The target is a GAF domain-containing protein from Comamonadaceae: MKMNPFAPSDFGPDSISVRVSELLVATADNTDEGIDRSIGEVLKLLRERMGMDVVFVSEFVNGERVFRKVDQAPGVKVIAEGEGAPLEQSWCQRVVDGRLPQYIADAKKEPAAAPLLKELPFPIGTHLSTPLVLGNGEVYGTLCCFSFEPNGHVSFEDLTRLKLTAKLAAQRLESRRQAQASAPAPARRAAGGVPDWQLKPK

The starting binder is a 118-residue nanobody, numbered sequentially rather than by an antibody scheme: ELQLVESGGGLVQAGGSLTVSCAASGRTISNYAMGWSRQAPGKERELVAVITIGGNTFYADTVKGRFTISRDNAKNTLYLQMNSLKPEDTAMYYCAAAVRLLGIWKYWGQGTQVTVSG

Predicted complex (target, then binder):
């Protein structure tokens, strides 16, 4: 077989990558609530596409890994938003520093992961994880997904798509972090200009 | 602090059934993922069953279909029903609770011995 590039699949992006771009770049609402909604919709899309059980965005803050957005399959509740753990104990940090691969087809067969499984209150089979890297090179956290059993429907193309998603999400999260750091106090939209779910008690 | 005390262990014939219990005090178990681990002499501790805060259950392959984890939040008690017991199930059985913020097992009981003869 001669060395030959794979025929390009198409000259345009796949339909999932297009939808991710629409949610995070072209049509995203720039309010804090709009950014959270867009990320949540993207997480659900990716989890369903891959047939995974859990997907999340984490933030590394104050020495902890904190779950910021979580989507879990129907009937699954194994982690929660706002839940944190010491950063040095997290799988997220191990991926960032290279102690774990970004793509793990079966955690029971991965020498770096297998000893960690008995320390978790849920199983991990297939695990994908990639850093969320800000424009200045700082790692915000990770975008991760996993299944409880090994998932033969997940491929390296899914990791590539996860990396694209992480790049776009990091741009949105960086903008939010910068706005929060520069504001003297957070300004919330008043009741008259927004949907009722954004109203504060008076 | 959460305190965990196992009971219900004993001697049972191969093919038999046994329920072990874990009584909790100090805090309610509804706020924890709970699990059963076992350790046979000379072997590493094995996680055999987990029930999450949300009620999802997970089992080691070696016990799937034979063991059932459950909890009664009103009695603050965790259970492990063990059916079709085999000699290789002989071990000290430990109840444990995971602090979700750590994602690791933090609270442990002293264990209850299960011995399967025959």
């Amino acid at each position: 077989m001669k060395m030959n590039p794979f025929a390009p699949s198409d000259f345009g992006p796949d339909s999932i990558s297009v939808r991710v771009s629409e949610l995070l770049v072209a049509t995203a609402d720039n309010t804090d609530e709009g950014i959270d909604r867009s990320i949540g919709e993207v997480l659900k899309l990716l989890r369903e596409r891959m047939g995974m059980d859990v997907v999340f965005v984490s933030e590394f803050v104050n020495g902890e890994r904190v779950f910021r957005k979580v989507d879990q399959a129907p009937g699954v509740k194994v982690i929660a938003e706002g839940e944190g753990a010491p950063l040095e104990q997290s799988w997220c940090q191990r991926v960032v520093d290279g102690r774990l691969p970004q793509y793990i087809a079966d955690a029971k067969k991965e020498p770096a992961a297998a000893p960690l499984l008995k320390e978790l209150p849920f199983p991990i089979g297939t695990h994908l994880s990639t850093p969320l890297v800000l424009g200045n090179g700082e790692v915000y956290g990770t975008l991760c997904c996993f299944s409880f059993e090994p998932n033969g429907h997940v491929s390296f193309e899914d990791l590539t798509r996860l990396k694209l998603t992480a790049k776009l999400a990091a741009q949105r999260l960086e903008s939010r972090r910068q706005a929060q750091a520069s504001a003297p106090a957070p300004a919330r939209r008043a009741a008259g200009g927004v949907p009722d779910w954004q109203l504060k008690p008076k | 602090e959460l305190q965990l005390v196992e009971s219900g262990g004993g001697l049972v014939q191969a093919g038999g059934s046994l329920t072990v219990s874990c009584a909790a005090s100090g805090r309610t178990i509804s706020n924890y993922a709970m699990g059963w681990s076992r350790q046979a002499p000379g072997k590493e501790r094995e996680l055999v069953a987990v029930i999450t805060i949300g009620g999802n259950t997970f089992y080691a392959d070696t016990v799937k279909g034979r063991f059932t984890i459950s909890r009664d939040n009103a009695k603050n008690t965790l259970y492990l029903q063990m059916n079709s017991l085999k000699p290789e199930d002989t071990a000290m059985y430990y109840c444990a609770a995971a602090v979700r913020l750590l994602g690791i097992w933090k609270y442990w009981g002293q264990g209850t011995q299960v011995t399967v003869s025959g």

The site on the target spans strand residues R65, F67 and E83 to P86, helical residues including Q89, K118 and E119, and loops around V78, P121 and F148. Every structure and every effect on binding here is computed, not measured. Each design is compared with the parent, meaning the best design so far, and all swaps are in the binder.

Does L101→I, at a CDR3 leucine resting against the target's E83 and G84, raise, lower or preserve binding? It is predicted to preserve it, and the parent stays. Isoleucine only grazes target residues E83 to A85, while the binder's R45 gains a salt bridge to the target's E119. The leucine's packing may be dispensable, or the new bridge may compensate.

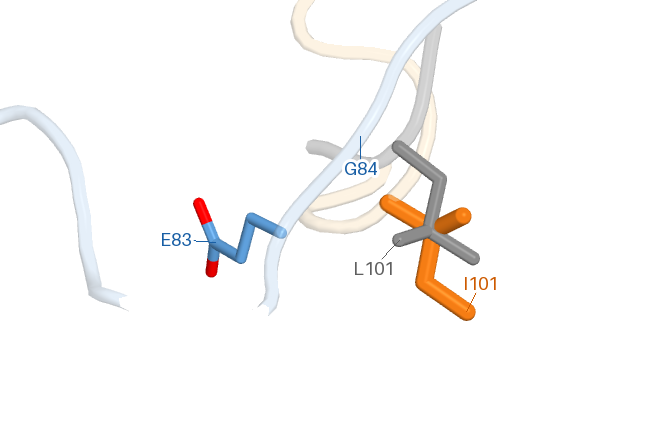
L101→I is shown by the target's E83 and G84, with the old side chain gray, the new one orange and target residues blue. These views use one predicted model apiece and draw its polar contacts as dashes; the text follows the consensus of the predictions, so the two can differ.

Does W105→Y help, hurt or make no difference, given that this CDR3 tryptophan hydrogen-bonds to the target's K118 backbone and lies against E119 and P121? It hurts predicted binding badly. No reliable pose emerges, but tyrosine plausibly cannot reproduce both the broad indole face and the placement of its NH donor.

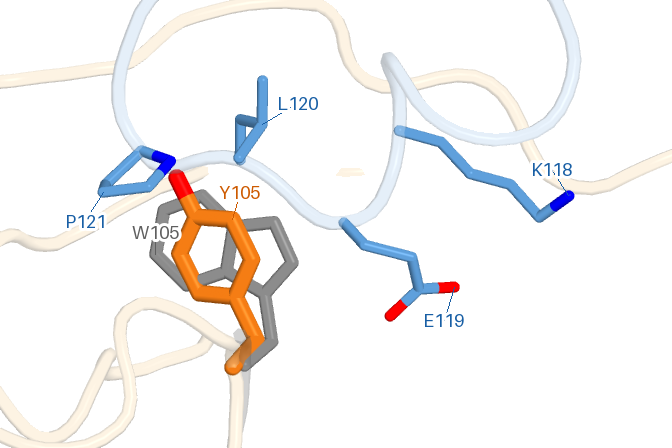
W105→Y is shown with target residues K118 to P121.

The CDR2 residue F58 nestles among the target's V78, F122, P123 and F148. Does the F58→W design bind less well than the parent? Yes, less well, by prediction. Its placement is uncertain, though the larger ring may be too much for this hydrophobic patch.

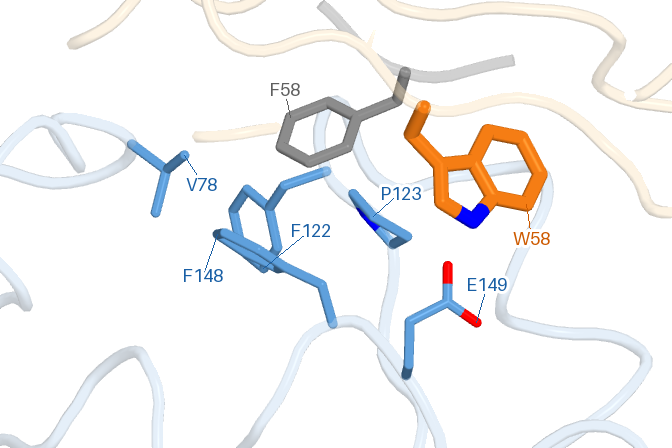
F58→W appears among the target's V78, F122, P123 and F148.

What happens with T52→Y, at a CDR2 threonine that just brushes the target's K77, V78 and P121? Predicted binding deteriorates sharply. The complex cannot be modelled with confidence, and a likely reason is that there is too little room here for an aromatic ring.

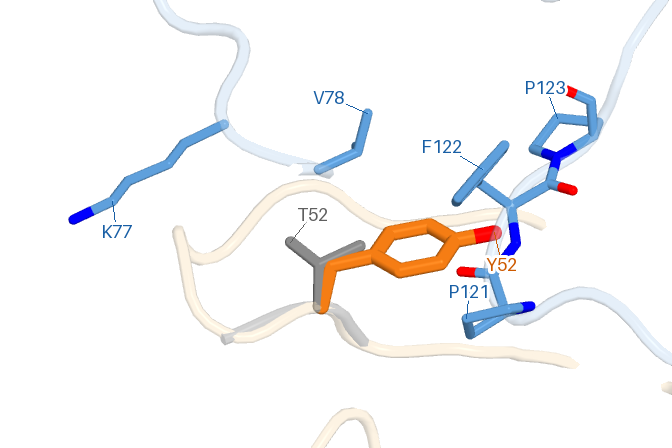
T52→Y is overlaid on the parent's pose near the target's K77, V78 and P121.

In CDR2, N56 hydrogen-bonds to the target's backbone at G75 and K77. Is N56→W expected to strengthen, weaken or preserve binding? It preserves it, by this estimate, and is not kept. Tryptophan lies against the target's G75, V76 and F148, perhaps trading hydrogen bonds for buried surface. The binder's R45 also picks up the target's K118 and E119, and its L102 reaches the target's I79.

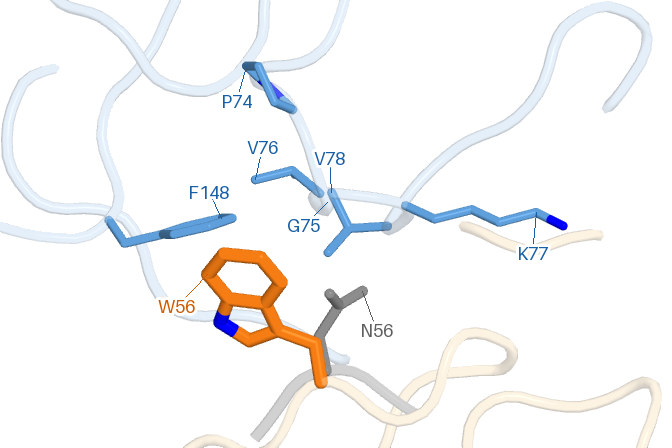
N56→W is drawn with the target's G75, V76, K77 and F148.

Does L101→F/W105→N raise, lower or preserve binding, when the leucine meets the target's E83 and G84 and the tryptophan its K118, E119 and P121? It lowers predicted binding greatly, leaving no trustworthy pose. The swaps are not separated here, although the result for tyrosine makes losing W105 a plausible cause.

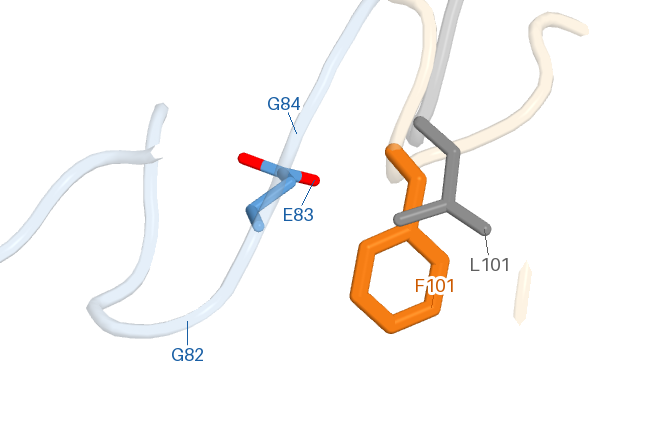
L101→F is overlaid on the parent's pose beside the target's G82, E83 and G84.

How does V50→E rate, at a CDR2 valine that sits on the target's P121? It hurts severely in the prediction. No dependable contacts can be read, but pressing a carboxylate against a nonpolar proline ring would probably strip it of water and offer nothing in return.

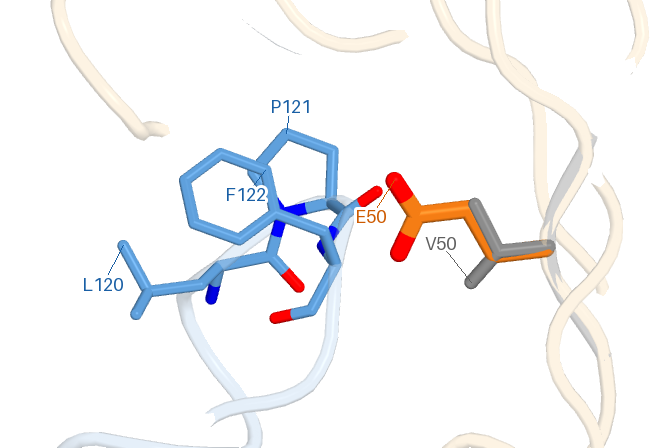
V50→E is superimposed on the parent's pose by the target's L120, P121 and F122.

Does W105→E, replacing the tryptophan on the target's K118, E119 and P121, give a weaker binder than the parent? Yes, it is computed to be far weaker, with no settled pose. Glutamate lacks both the ring and the hydrogen-bond donor, and the target's E119 may also repel it.

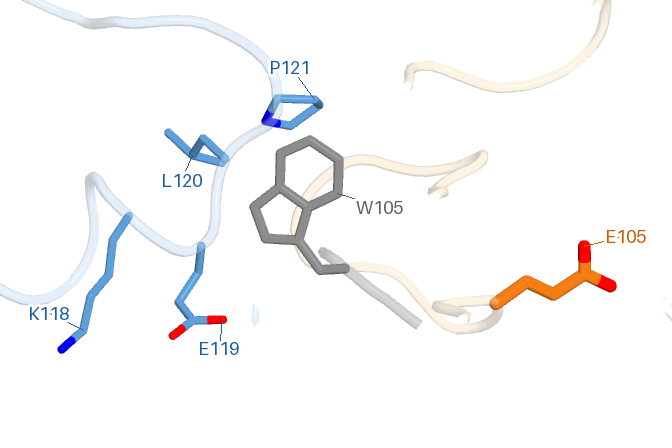
W105→E is laid onto the parent's pose with target residues K118 to P121.

What becomes of binding with I104→A, at a CDR3 isoleucine that only skims the target's Q89 and E119? It is predicted to stay level, and the parent is unchanged. Alanine keeps a faint touch on the target's E119, suggesting that the isoleucine contributes little.

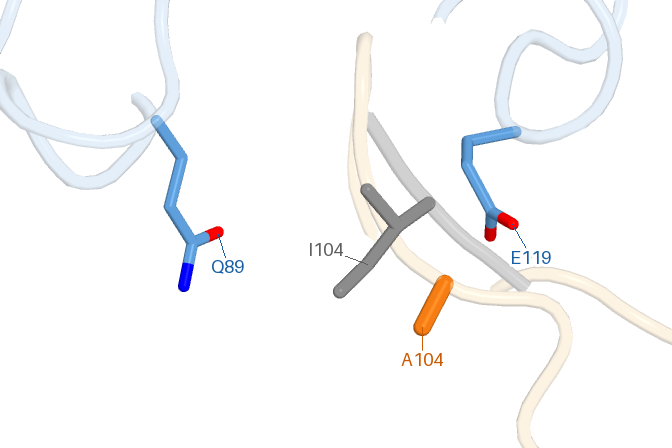
I104→A is shown beside the target's Q89 and E119.

What is the best estimate for T52→A, which trims the threonine lightly touching the target's K77, V78 and P121? It strengthens binding, by this prediction, and the design becomes the parent. Alanine settles against the target's V78, the binder's G54 forms a backbone-to-backbone hydrogen bond with the target's K77, and the binder's R45 forms a salt bridge to the target's E119. The smaller side chain seems to let CDR2 sit closer.

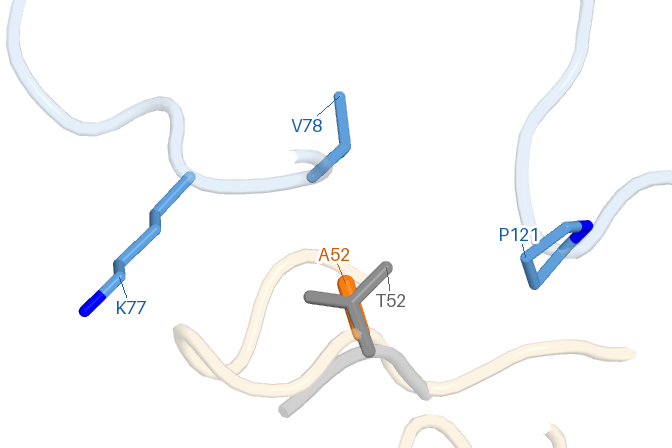
T52→A is shown with the target's K77, V78 and P121.

The binder's N56 bonds to the target's backbone at G75 and K77, and F58 occupies the patch around the target's V78 and F148. Does N56→Y/F58→L raise, lower or preserve binding? It lowers modelled binding steeply, and the pose is unresolved. Since position 56 tolerates tryptophan in the starting design, suspicion falls on losing the F58 ring, but neither swap is tested alone.

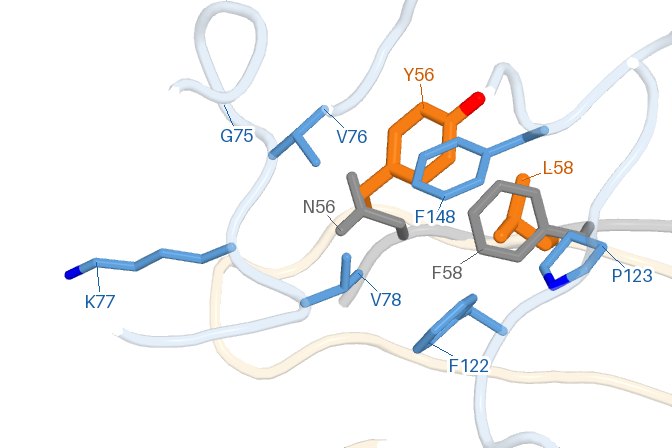
N56→Y/F58→L appears with the target's G75, K77, V78, F122 and F148.

Does A33→L/L102→V help, hurt or change nothing, with CDR1's A33 on the target's P121 and CDR3's L102 now against its F67, L120 and F122? It is predicted to hurt greatly, and gives no credible pose. Leucine could crowd the proline, or valine could fall short of its hydrophobic partners; the pair leaves this open.

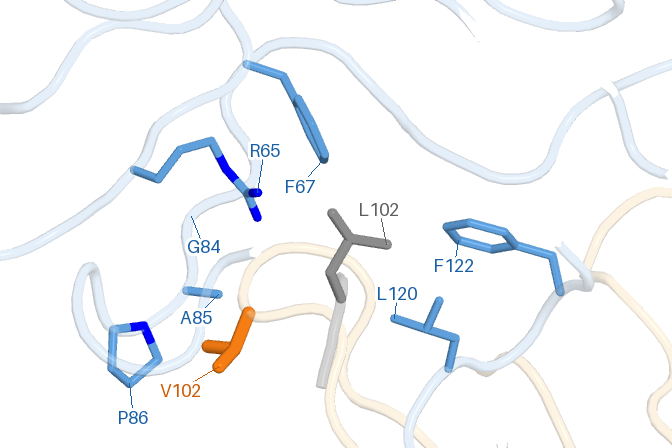
L102→V is overlaid on the parent's pose among the target's F67, P86, L120 and F122.

In this parent, I104 leans on the target's A85 and P86. Does the I104→A design now bind less well? No, just as well by prediction, and isoleucine stays. Alanine merely grazes the target's E119, and a salt bridge from the binder's E44 to the target's K118 disappears. Apparently neither that bridge nor the isoleucine's packing matters much.

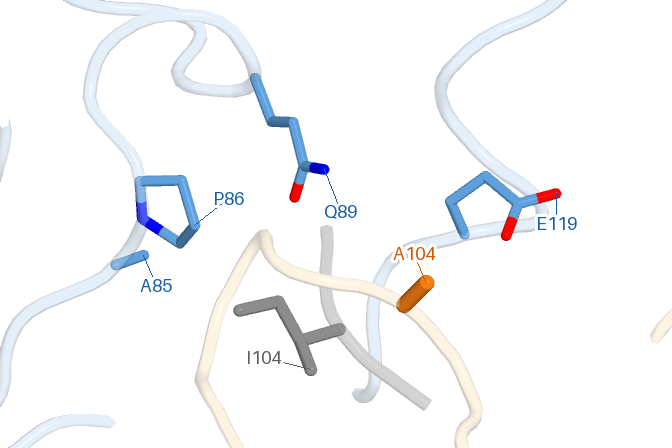
I104→A is drawn with the target's A85, P86, Q89 and E119.

What happens when A52→W replaces the alanine tucked against the target's V78? Computed binding deteriorates heavily, and the binder cannot be placed reliably. Together with the tyrosine and threonine results, this points to a tight space that suits a small residue.

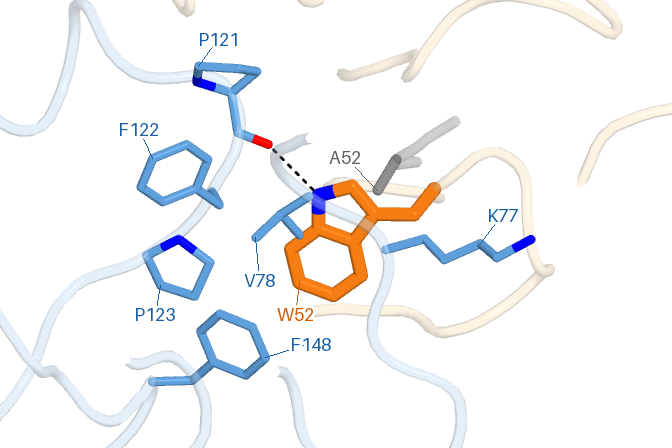
A52→W is shown near the target's K77, V78, P121 and F122.

Would G103→R, at a CDR3 glycine in slight contact with the target's Q89, E119 and L120, strengthen, weaken or preserve binding? It weakens it greatly, by the computed estimate. Without a firm pose the cause is uncertain, but a long cationic side chain may crowd the site or be repelled by the target's R65.

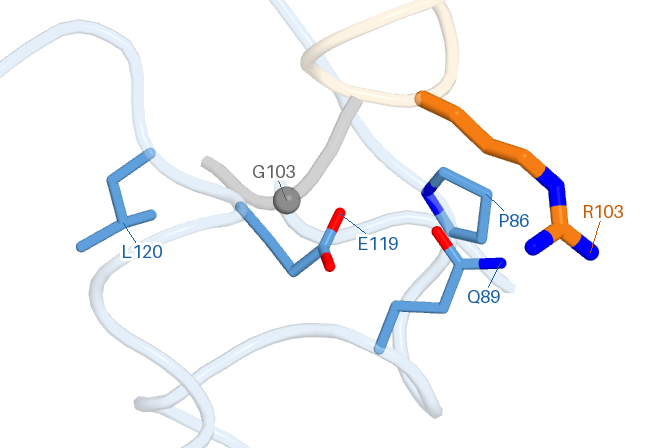
G103→R is laid onto the parent's pose near the target's P86, Q89, E119 and L120.

Does G103→T, at the same glycine skimming the target's Q89, E119 and L120, raise, lower or preserve binding? It raises predicted binding and joins A52 in the new parent. Threonine hydrogen-bonds to the target's R65 and rests on F67 and E83, so a compact side chain with both hydroxyl and methyl seems to suit this mixed surface. Elsewhere the binder's I53 gains the target's K77, while its E44 and F58 lose the target's K118 and F122, respectively.

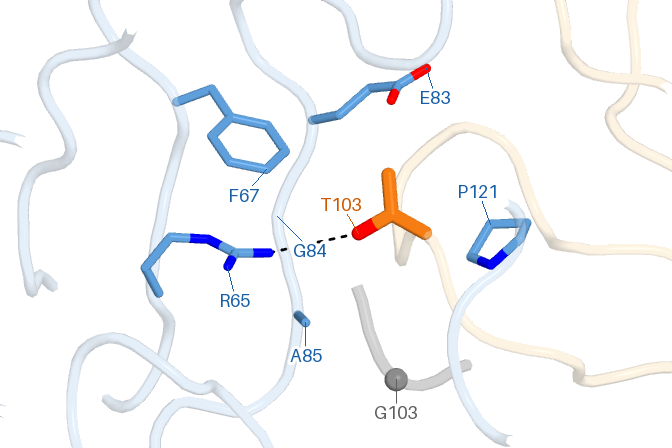
G103→T is shown with the old binder laid onto the new pose, by the target's R65, F67 and E83.

How does N56→E rate, at the asparagine bonded to the target's G75 and K77 backbone? It hurts predicted binding badly. Glutamate hardly reaches the target's G75, V76 and F148, and the binder's A52, I53 and T103 lose their packing on the target's V78, K77 and E83, respectively. It probably fails because it can neither donate hydrogen bonds like asparagine nor cover surface like tryptophan.

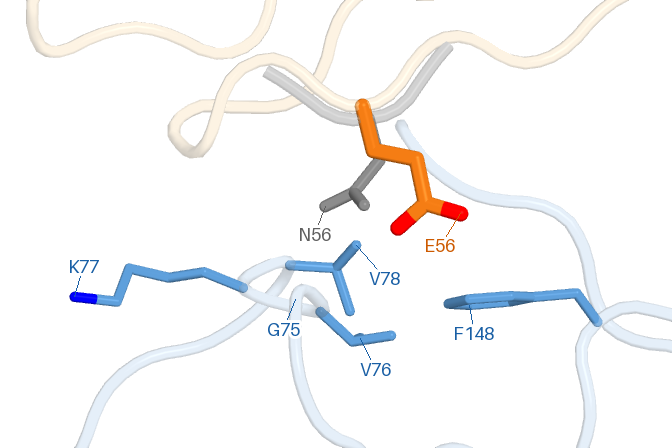
N56→E appears with the target's G75, V76, K77 and F148.

In CDR3, V99 has no lasting target contact, and I104 now only brushes the target's A85, P86, Q89 and E119. Does the V99→D/I104→Y design bind less well than the parent? No, it is predicted to bind better, and both swaps are kept. Tyrosine fits against the target's A85, Q89, E119 and L120 and hydrogen-bonds to the Q89 backbone, while the binder's F58 regains the target's F122. D99 still makes no steady contact. This suggests a role for the tyrosine, but the gain belongs to the pair.

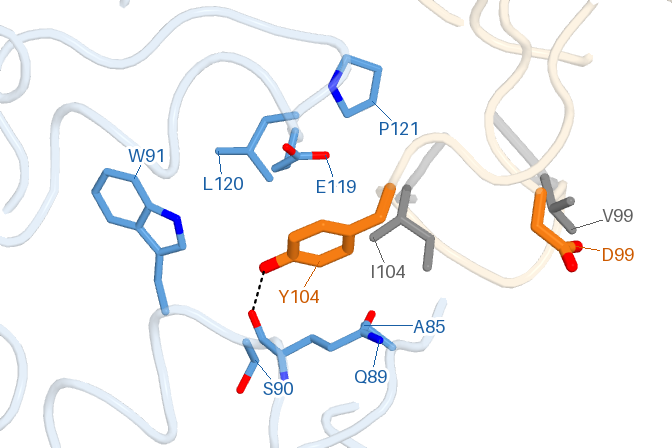
V99→D/I104→Y is shown with the target's A85, Q89, E119 and L120.

The best design overall carries T52→A/V99→D/G103→T/I104→Y and is predicted to bind far better than the start, with a confidently modelled interface: ELQLVESGGGLVQAGGSLTVSCAASGRTISNYAMGWSRQAPGKERELVAVIAIGGNTFYADTVKGRFTISRDNAKNTLYLQMNSLKPEDTAMYYCAAADRLLTYWKYWGQGTQVTVSG

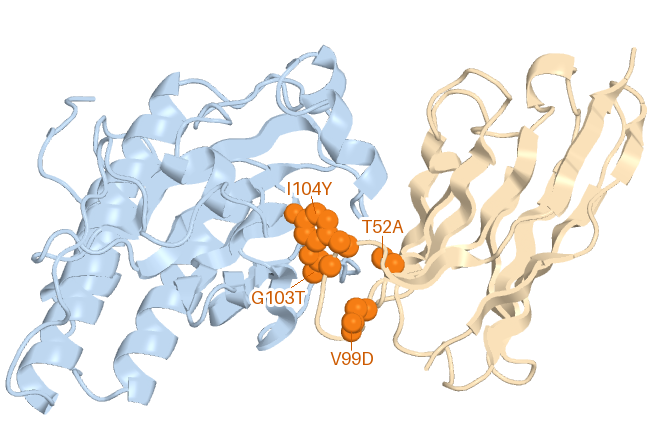
The whole final complex is shown with the target pale blue, the binder pale orange and the side chains that differ from the start as orange spheres.

What, then, does this target want from a binder? The predictions favor a nonpolar surround for the target's P121, made of the binder's A33, V50, A98 and W105, with the tryptophan also bonding to the target's K118 backbone. In CDR2 they favor phenylalanine at 58, a residue as small as alanine at 52, and asparagine at 56, where tryptophan is tolerated in the starting design. In CDR3 they favor threonine at 103 and tyrosine at 104, the latter tested only alongside D99. The framework's R45, D61 and K64 form salt bridges with the target's E119, K108 and E149, respectively, though no swap probes their worth.

The predictions argue against replacing W105, putting a large ring at 52, enlarging F58, or placing glutamate at 50 or 56 or arginine at 103. The pairs A33→L/L102→V and N56→Y/F58→L are also best avoided.